# Tuning a minibinder against an Fe-S protein from Pseudacidovorax

The target is an Fe-S protein from Pseudacidovorax.

Target sequence: MSGPDVDTPQRPLAARAALMREAVRQGLEPVPSPCVNVCRMSATSGLCEGCFRTIEEIRLWSRSTDTARLAVWDQVLARSAPPVG

Starting minibinder: SREEREREEAFYMVLDQAENNLIAFLNFTKLIKRRGRKVGRLERLARRYKREFERVMESLSVDAARRFLREIRKAMIEVGRLLMRVIAEDAAQ

Co-folded model of the target and the binder:
Amino acid sequence: MSGPDVDTPQRPLAARAALMREAVRQGLEPVPSPCVNVCRMSATSGLCEGCFRTIEEIRLWSRSTDTARLAVWDQVLARSAPPVG
Amino acid sequence: SREEREREEAFYMVLDQAENNLIAFLNFTKLIKRRGRKVGRLERLARRYKREFERVMESLSVDAARRFLREIRKAMIEVGRLLMRVIAEDAAQ
Repeated sequence: MSGPDVDTPQRPLAARAALMREAVRQGLEPVPSPCVNVCRMSATSGLCEGCFRTIEEIRLWSRSTDTARLAVWDQVLARSAPPVG
Repeated sequence: SREEREREEAFYMVLDQAENNLIAFLNFTKLIKRRGRKVGRLERLARRYKREFERVMESLSVDAARRFLREIRKAMIEVGRLLMRVIAEDAAQ
């Protein structure tokens, strides 16, 4: 079996969120960030192009509780979804 | 200034990546322990890496964060490989 491949495509964000919530249910902590190592901020949206967080959310992440981290995950998922309407 | 803002943003982005690797290291160690293996050395390393992460976070140095990221990524990969071996050994029983 080969080792991890850093160029492996990332799973869709919703699937990653489901895996993360299962890990939390099993007592694995703390909650990891949705970072995908793109790490470019859009001047237009003010969001990371890869993980859809604001720079303030990224800046605060390491000192945030798991409850706050999960709330940010919900926002990221909402921001990544196409508009309804 | 713009340069200061860009350097600060880079720091937090690298710090975030480093933390995800640290979390993986910690969780792999926990999973190895749950399978009945002795993990004393890994738990001592985990405490050292947590302290180092805190020092990097306080430093606000992107270079320190990049050095730590390289170190913790290697450690995370090594423990992940150990976990896979443990899983395979248990399946062969």

Every structure and binding outcome here is a prediction drawn from a computed complex, not a measurement.

## 1. Arg5Glu

According to the structural model, Arg5Glu leaves binding to the target essentially unaffected. Position 5 lies near the start of the binder's first helix, where neither arginine nor glutamate keeps up any contact with the target. That is probably why even a charge reversal passes unnoticed. The starting design remains the running best.

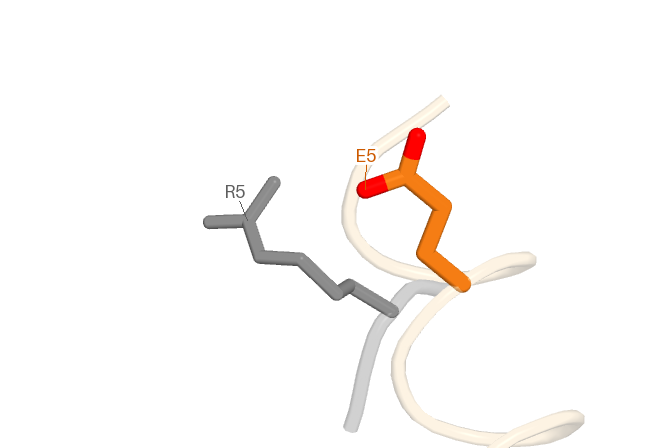
Arg5Glu, with the old side chain in gray and the new one in orange; target residues, blue in close-ups, are too distant to appear here. Each close-up shows one of several predicted models, with close polar atoms joined by dashes; the text follows the consensus of the predictions, so the two can differ.

## 2. Glu19Thr

Predicted affinity for the target after Glu19Thr is sharply reduced. In the running best, Glu19 on helix 1 rests against the target's Ser62, hydrogen bonds to it, and forms a salt bridge with the target's Arg69. With threonine there, the model cannot place the binder reliably. Threonine is short, uncharged and less comfortable in a helix, so it plausibly cannot replace those interactions. The mutation is dropped.

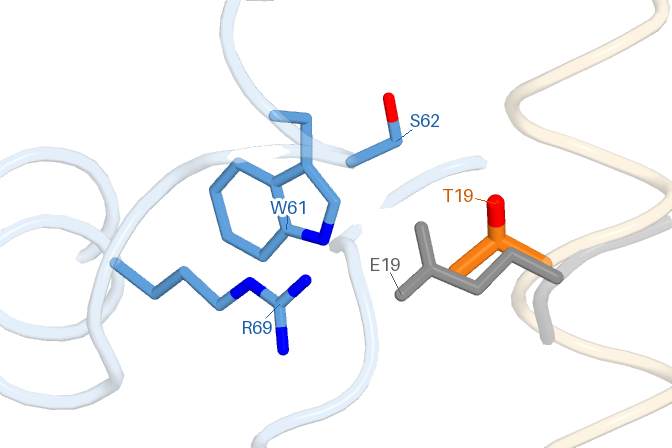
Glu19Thr beside the target's Trp61, Ser62 and Arg69.

## 3. Glu58Trp

Binding under Glu58Trp is predicted to stay about the same. Glu58, on the binder's second helix, has no lasting contact with the target, and tryptophan finds none either. A large aromatic ring generally needs a surface to lie against before it contributes anything. The running best keeps its glutamate.

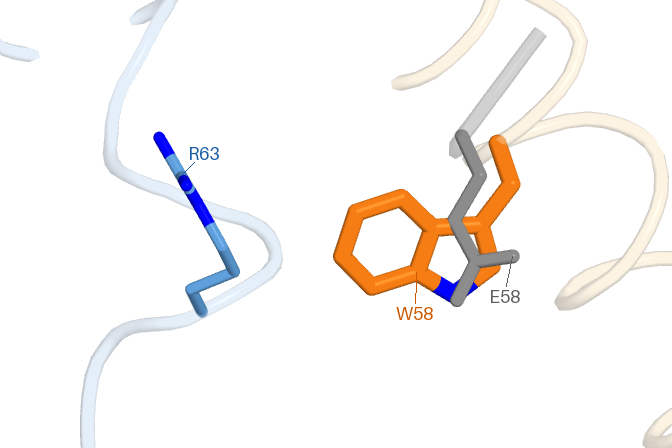
Glu58Trp with the target's Arg63.

## 4. Asp16Glu

The modeled complex suggests that Asp16Glu, versus the running best, greatly loosens binding. Asp16 on helix 1 hydrogen bonds to the target's Ser33 and pairs with the positive charge of its Arg53. The glutamate variant has no trustworthy bound arrangement to inspect. Since the charge is kept and only a methylene group is added, the likely lesson is that this site needs its carboxylate at a particular distance from the helix. Asp16 stays.

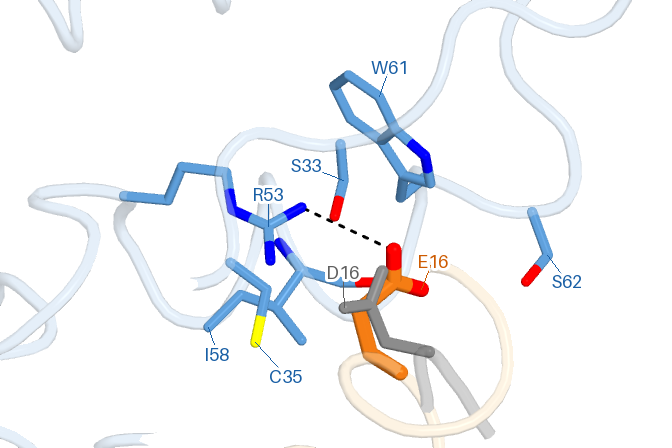
Asp16Glu among target residues including Ser33, Arg53 and Trp61.

## 5. Glu9Phe

In the structural model, Glu9Phe makes little difference to binding. Glu9 on helix 1 leans on the target's Ile55. Phenylalanine keeps that contact and also reaches the target's Met41, a reasonable partner for a nonpolar ring. However, the binder's Met13 loses its own contact with Met41, so the variant may simply trade one hydrophobic contact for another. It is not carried forward.

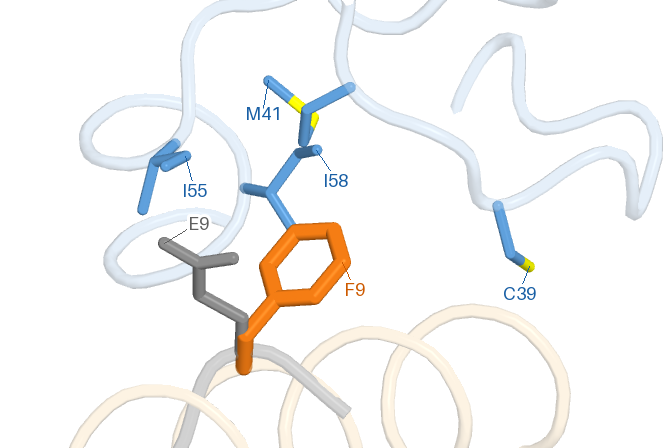
Glu9Phe with the target's Cys39, Met41, Ile55 and Ile58.

## 6. Asp16Tyr

After Asp16Tyr, computed affinity is far lower. Tyrosine has no negative charge to offer the target's Arg53, and its hydroxyl sits much farther out than the aspartate oxygens that serve the target's Ser33. No dependable complex emerges, so both lost polar pairing and crowding by the ring are possible causes. The running best is unchanged.

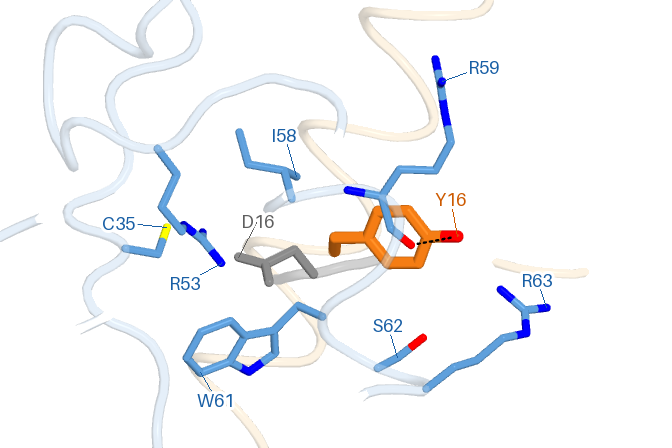
Asp16Tyr amid target residues including Arg53, Ile58 and Trp61.

## 7. Phe28Asn

Binding to the target under Phe28Asn is predicted to improve. Position 28 is on helix 1, but neither phenylalanine nor asparagine engages the target consistently, so the contacts do not explain the gain. Swapping a bulky hydrophobic group for a small polar one might alter how the binder's helices settle, though that is speculation. This variant becomes the running best, and Asn28 is carried forward.

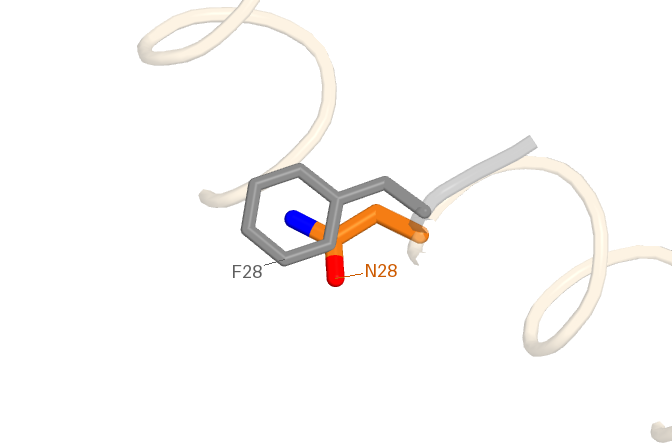
Phe28Asn, with no target residue near enough to be drawn.

## 8. Lys30Leu

The modeled complex suggests that Lys30Leu does not appreciably change binding relative to the new running best. There, Lys30 on helix 1 lies against the target's Leu28, and leucine does the same. The hydrocarbon stretch of lysine apparently serves this contact about as well as a fully nonpolar side chain. Lys30 is retained.

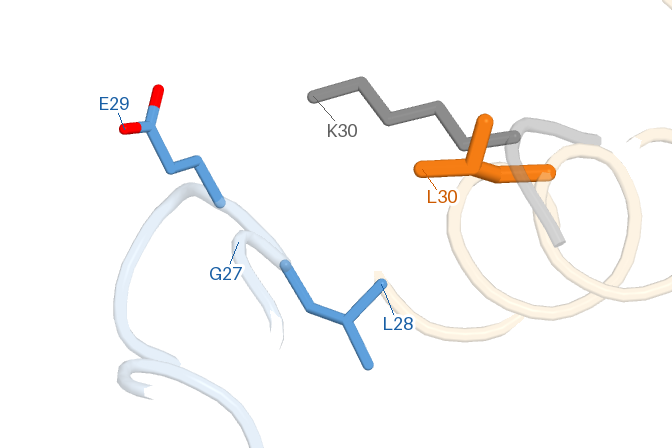
Lys30Leu next to the target's Gly27, Leu28 and Glu29.

## 9. Asp16Leu

According to the model, Asp16Leu decreases binding by a wide margin. Leucine branches at the same carbon as aspartate, but it can form neither the hydrogen bond to the target's Ser33 nor the salt bridge to its Arg53. The binder's placement becomes uncertain, which suggests that a roughly similar shape is no substitute for the polar chemistry. The variant is set aside.

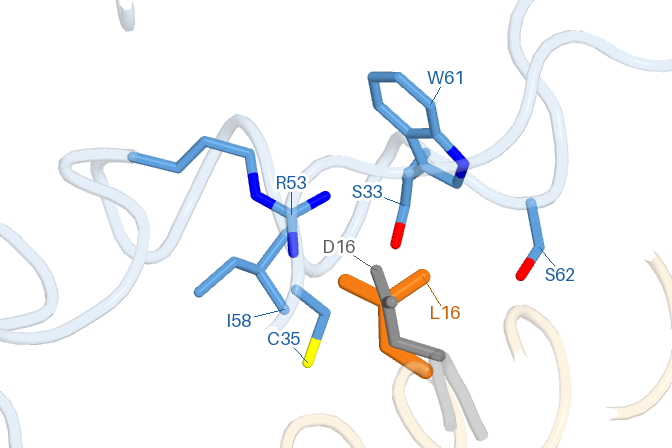
Asp16Leu with target residues including Ser33, Cys35 and Arg53.

## 10. Asp16Lys

Expected affinity after Asp16Lys is severely reduced. Where aspartate complements the target's Arg53 and bonds to its Ser33, lysine brings a longer chain and a positive charge, and the model finds no convincing way to dock it. Repulsion from Arg53 may contribute. Still, acidic, aromatic and aliphatic replacements also fare badly, so the broader inference is that the site needs aspartate's short reach and negative charge together. The running best keeps Asp16.

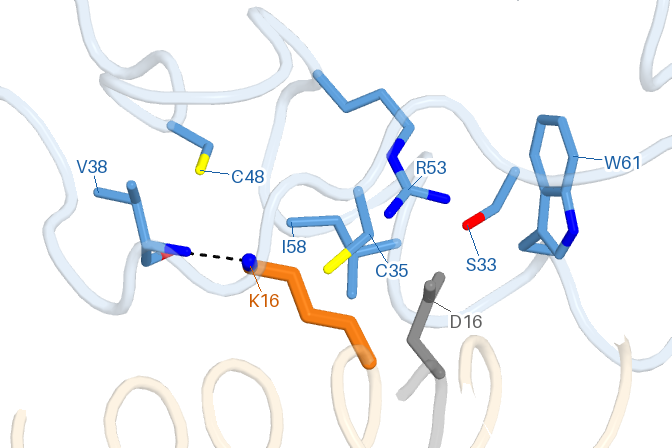
Asp16Lys among target residues including Ser33, Val38, Cys48 and Arg53.

## 11. Glu58Asp

Modeled binding under Glu58Asp is preserved. In the running best, Glu58 on helix 2 only grazes the target's Arg63, whereas the shorter aspartate forms a salt bridge with it. The new pairing brings no clear benefit, perhaps because charged groups at the rim of an interface are already well satisfied by water. The mutation is not adopted.

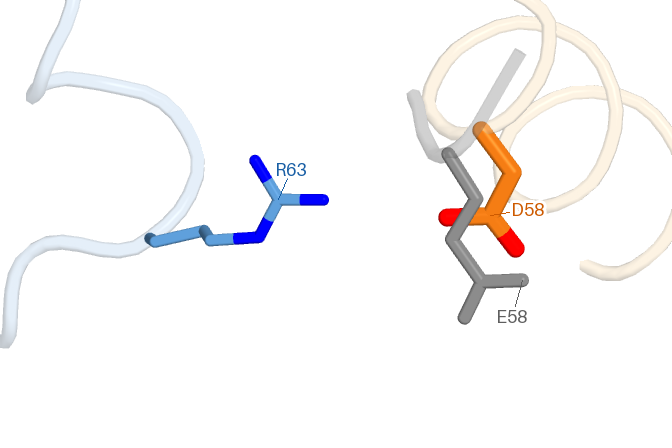
Glu58Asp alongside the target's Arg63.

## 12. Tyr12Phe

Judging from the modeled complex, Tyr12Phe binds about as well as the running best. Either ring at this helix 1 position sits against the target's Arg59, so the tyrosine hydroxyl looks dispensable. The binder's Glu8 also picks up a salbridge to Arg59 in this variant, without any net gain. Tyr12 stays.

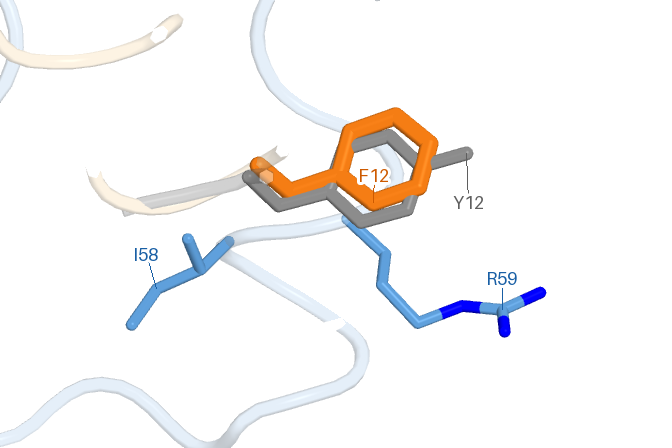
Tyr12Phe with the target's Ile58 and Arg59.

## 13. Arg73Glu

The structural model indicates that Arg73Glu leaves binding much as it is. Position 73 belongs to the binder's third helix and holds no persistent contact with the target before or after the mutation. As at position 5, reversing a charge that has no partner on the target seems to matter little. The running best stands.

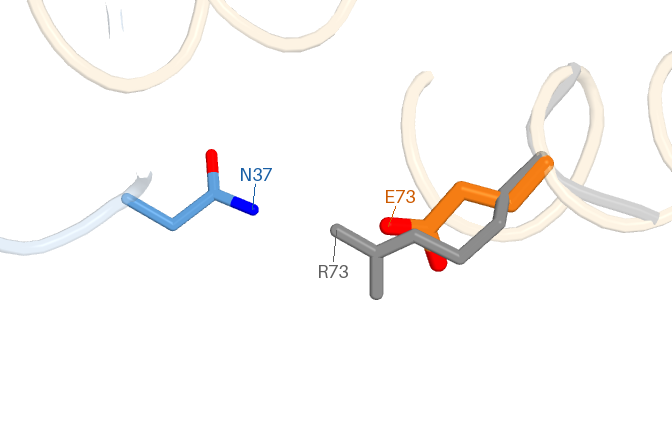
Arg73Glu with the target's Asn37.

## 14. Met57Phe

Predicted affinity after Met57Phe is about unchanged. Met57 on helix 2 rests on the target's Arg63, and phenylalanine extends that contact to the neighboring Ser62. Elsewhere, the binder's Lys30 gains a hydrogen bond to the backbone of the target's Gly27. These additions yield no clear advantage, possibly because serine and arginine offer the ring little extra nonpolar surface. Met57 is kept.

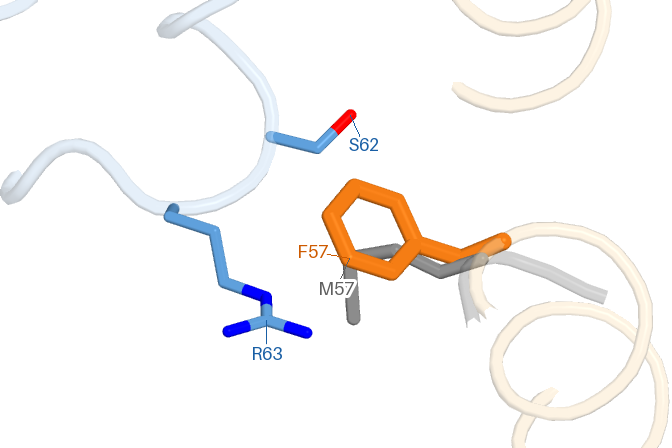
Met57Phe beside the target's Ser62 and Arg63.

## 15. Asn27Tyr

Binding under Asn27Tyr is improved in the prediction. Asn27 on helix 1 touches only the target's Leu28. Tyrosine keeps that contact and spreads across the target's Ala23, Gln26 and Gly27, where a helix gives way to a loop. A broad, flat ring suits such a patch, since it can cover small residues and backbone as well as leucine.

Its neighbors along the binder helix also engage more fully. Ile23 now meets the target's Leu28, while Lys30 hydrogen bonds to the backbone of the target's Gly27 and forms a salt bridge with its Glu29. The gain probably reflects the wider packing, perhaps helped by these neighbors, although the Gly27 bond also appears with Met57Phe and brings no clear gain there. This variant becomes the running best, carrying Asn27Tyr/Phe28Asn.

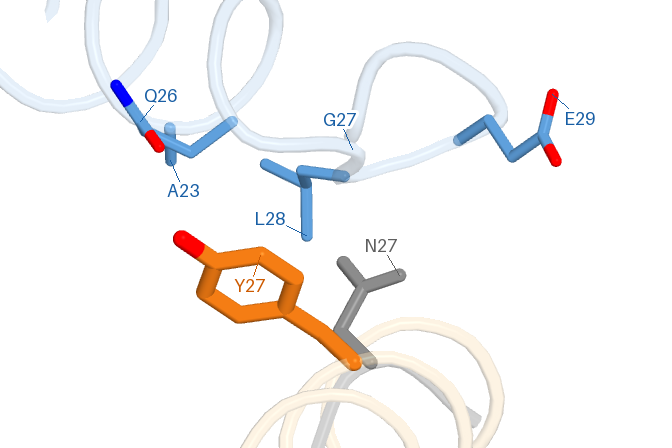
Asn27Tyr with the target's Ala23, Gln26, Gly27, Leu28 and Glu29.

## 16. Glu19Arg

The modeled complex suggests that Glu19Arg, versus the running best, loosens binding. Arginine lies along the target's Trp61 and Ser62, but glutamate's hydrogen bond to Ser62 and salt bridge with the target's Arg69 are gone. Other contacts shift too. The binder's Met13 and Gln17 reach the target's Ile58 and Cys35, respectively, while the binder's Asn20, Phe53 and Met57 come away from the target's Pro32, Ser62 and Arg63.

The predicted loss is plain, though less drastic than the one threonine causes in the starting design. Both replacements remove the carboxylate, which is the likely common cause, and arginine's long chain may recover something through packing. The mutation is rejected.

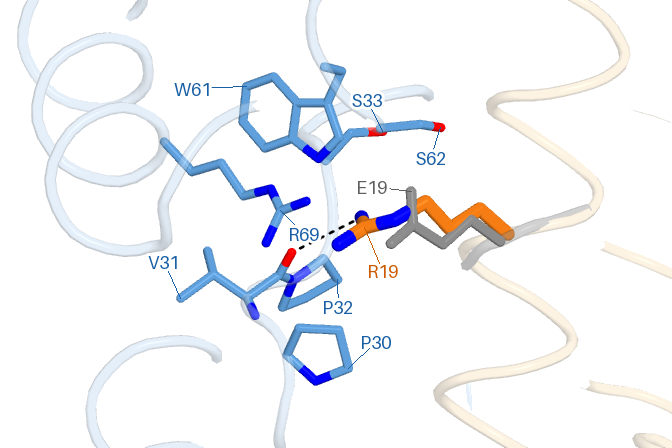
Glu19Arg among target residues including Pro32, Trp61, Ser62 and Arg69.

## The best design and what the target favors

The overall best is Asn27Tyr/Phe28Asn, which has a confidently modeled interface and is predicted to bind far better than the starting design.

Final sequence: SREEREREEAFYMVLDQAENNLIAFLYNTKLIKRRGRKVGRLERLARRYKREFERVMESLSVDAARRFLREIRKAMIEVGRLLMRVIAEDAAQ

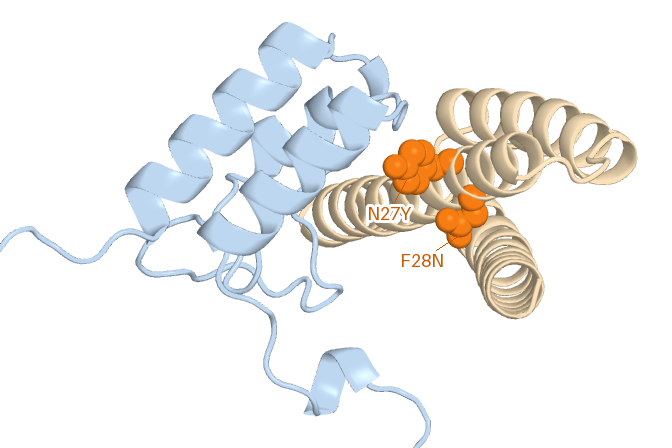
The whole final complex, with the target in pale blue, the binder in pale orange and the Asn27Tyr/Phe28Asn side chains as orange spheres.

The predictions favor a binder whose first helix carries most of the interface, anchored by acidic side chains. Position 16 wants aspartate for the target's Ser33 and Arg53, and position 19 wants glutamate for its Ser62 and Arg69. Close by, the binder's Asn20 hydrogen bonds to the target's Ser33, and the binder's Met13, Gln17 and Ile23 add packing, though no variant tests those positions.

Farther along that helix, the models prefer tyrosine to asparagine at position 27, covering the target's Ala23 and Gln26 through Leu28. The binder's Lys30 and Arg34 bond to the target backbone alongside it. Asparagine is favored over phenylalanine at binder position 28, for reasons the contacts leave open. Binder positions 9, 12, 30 and 57 tolerate the nonpolar replacements tried, although position 30 is tested only before Tyr27 and the Glu29 salt bridge are in place.

Little predicted gain comes from reversing charges away from the interface or adding contacts around the target's Arg63. Above all, the predictions argue against removing the negative charge at binder position 16 or 19, or lengthening Asp16 by even a single carbon.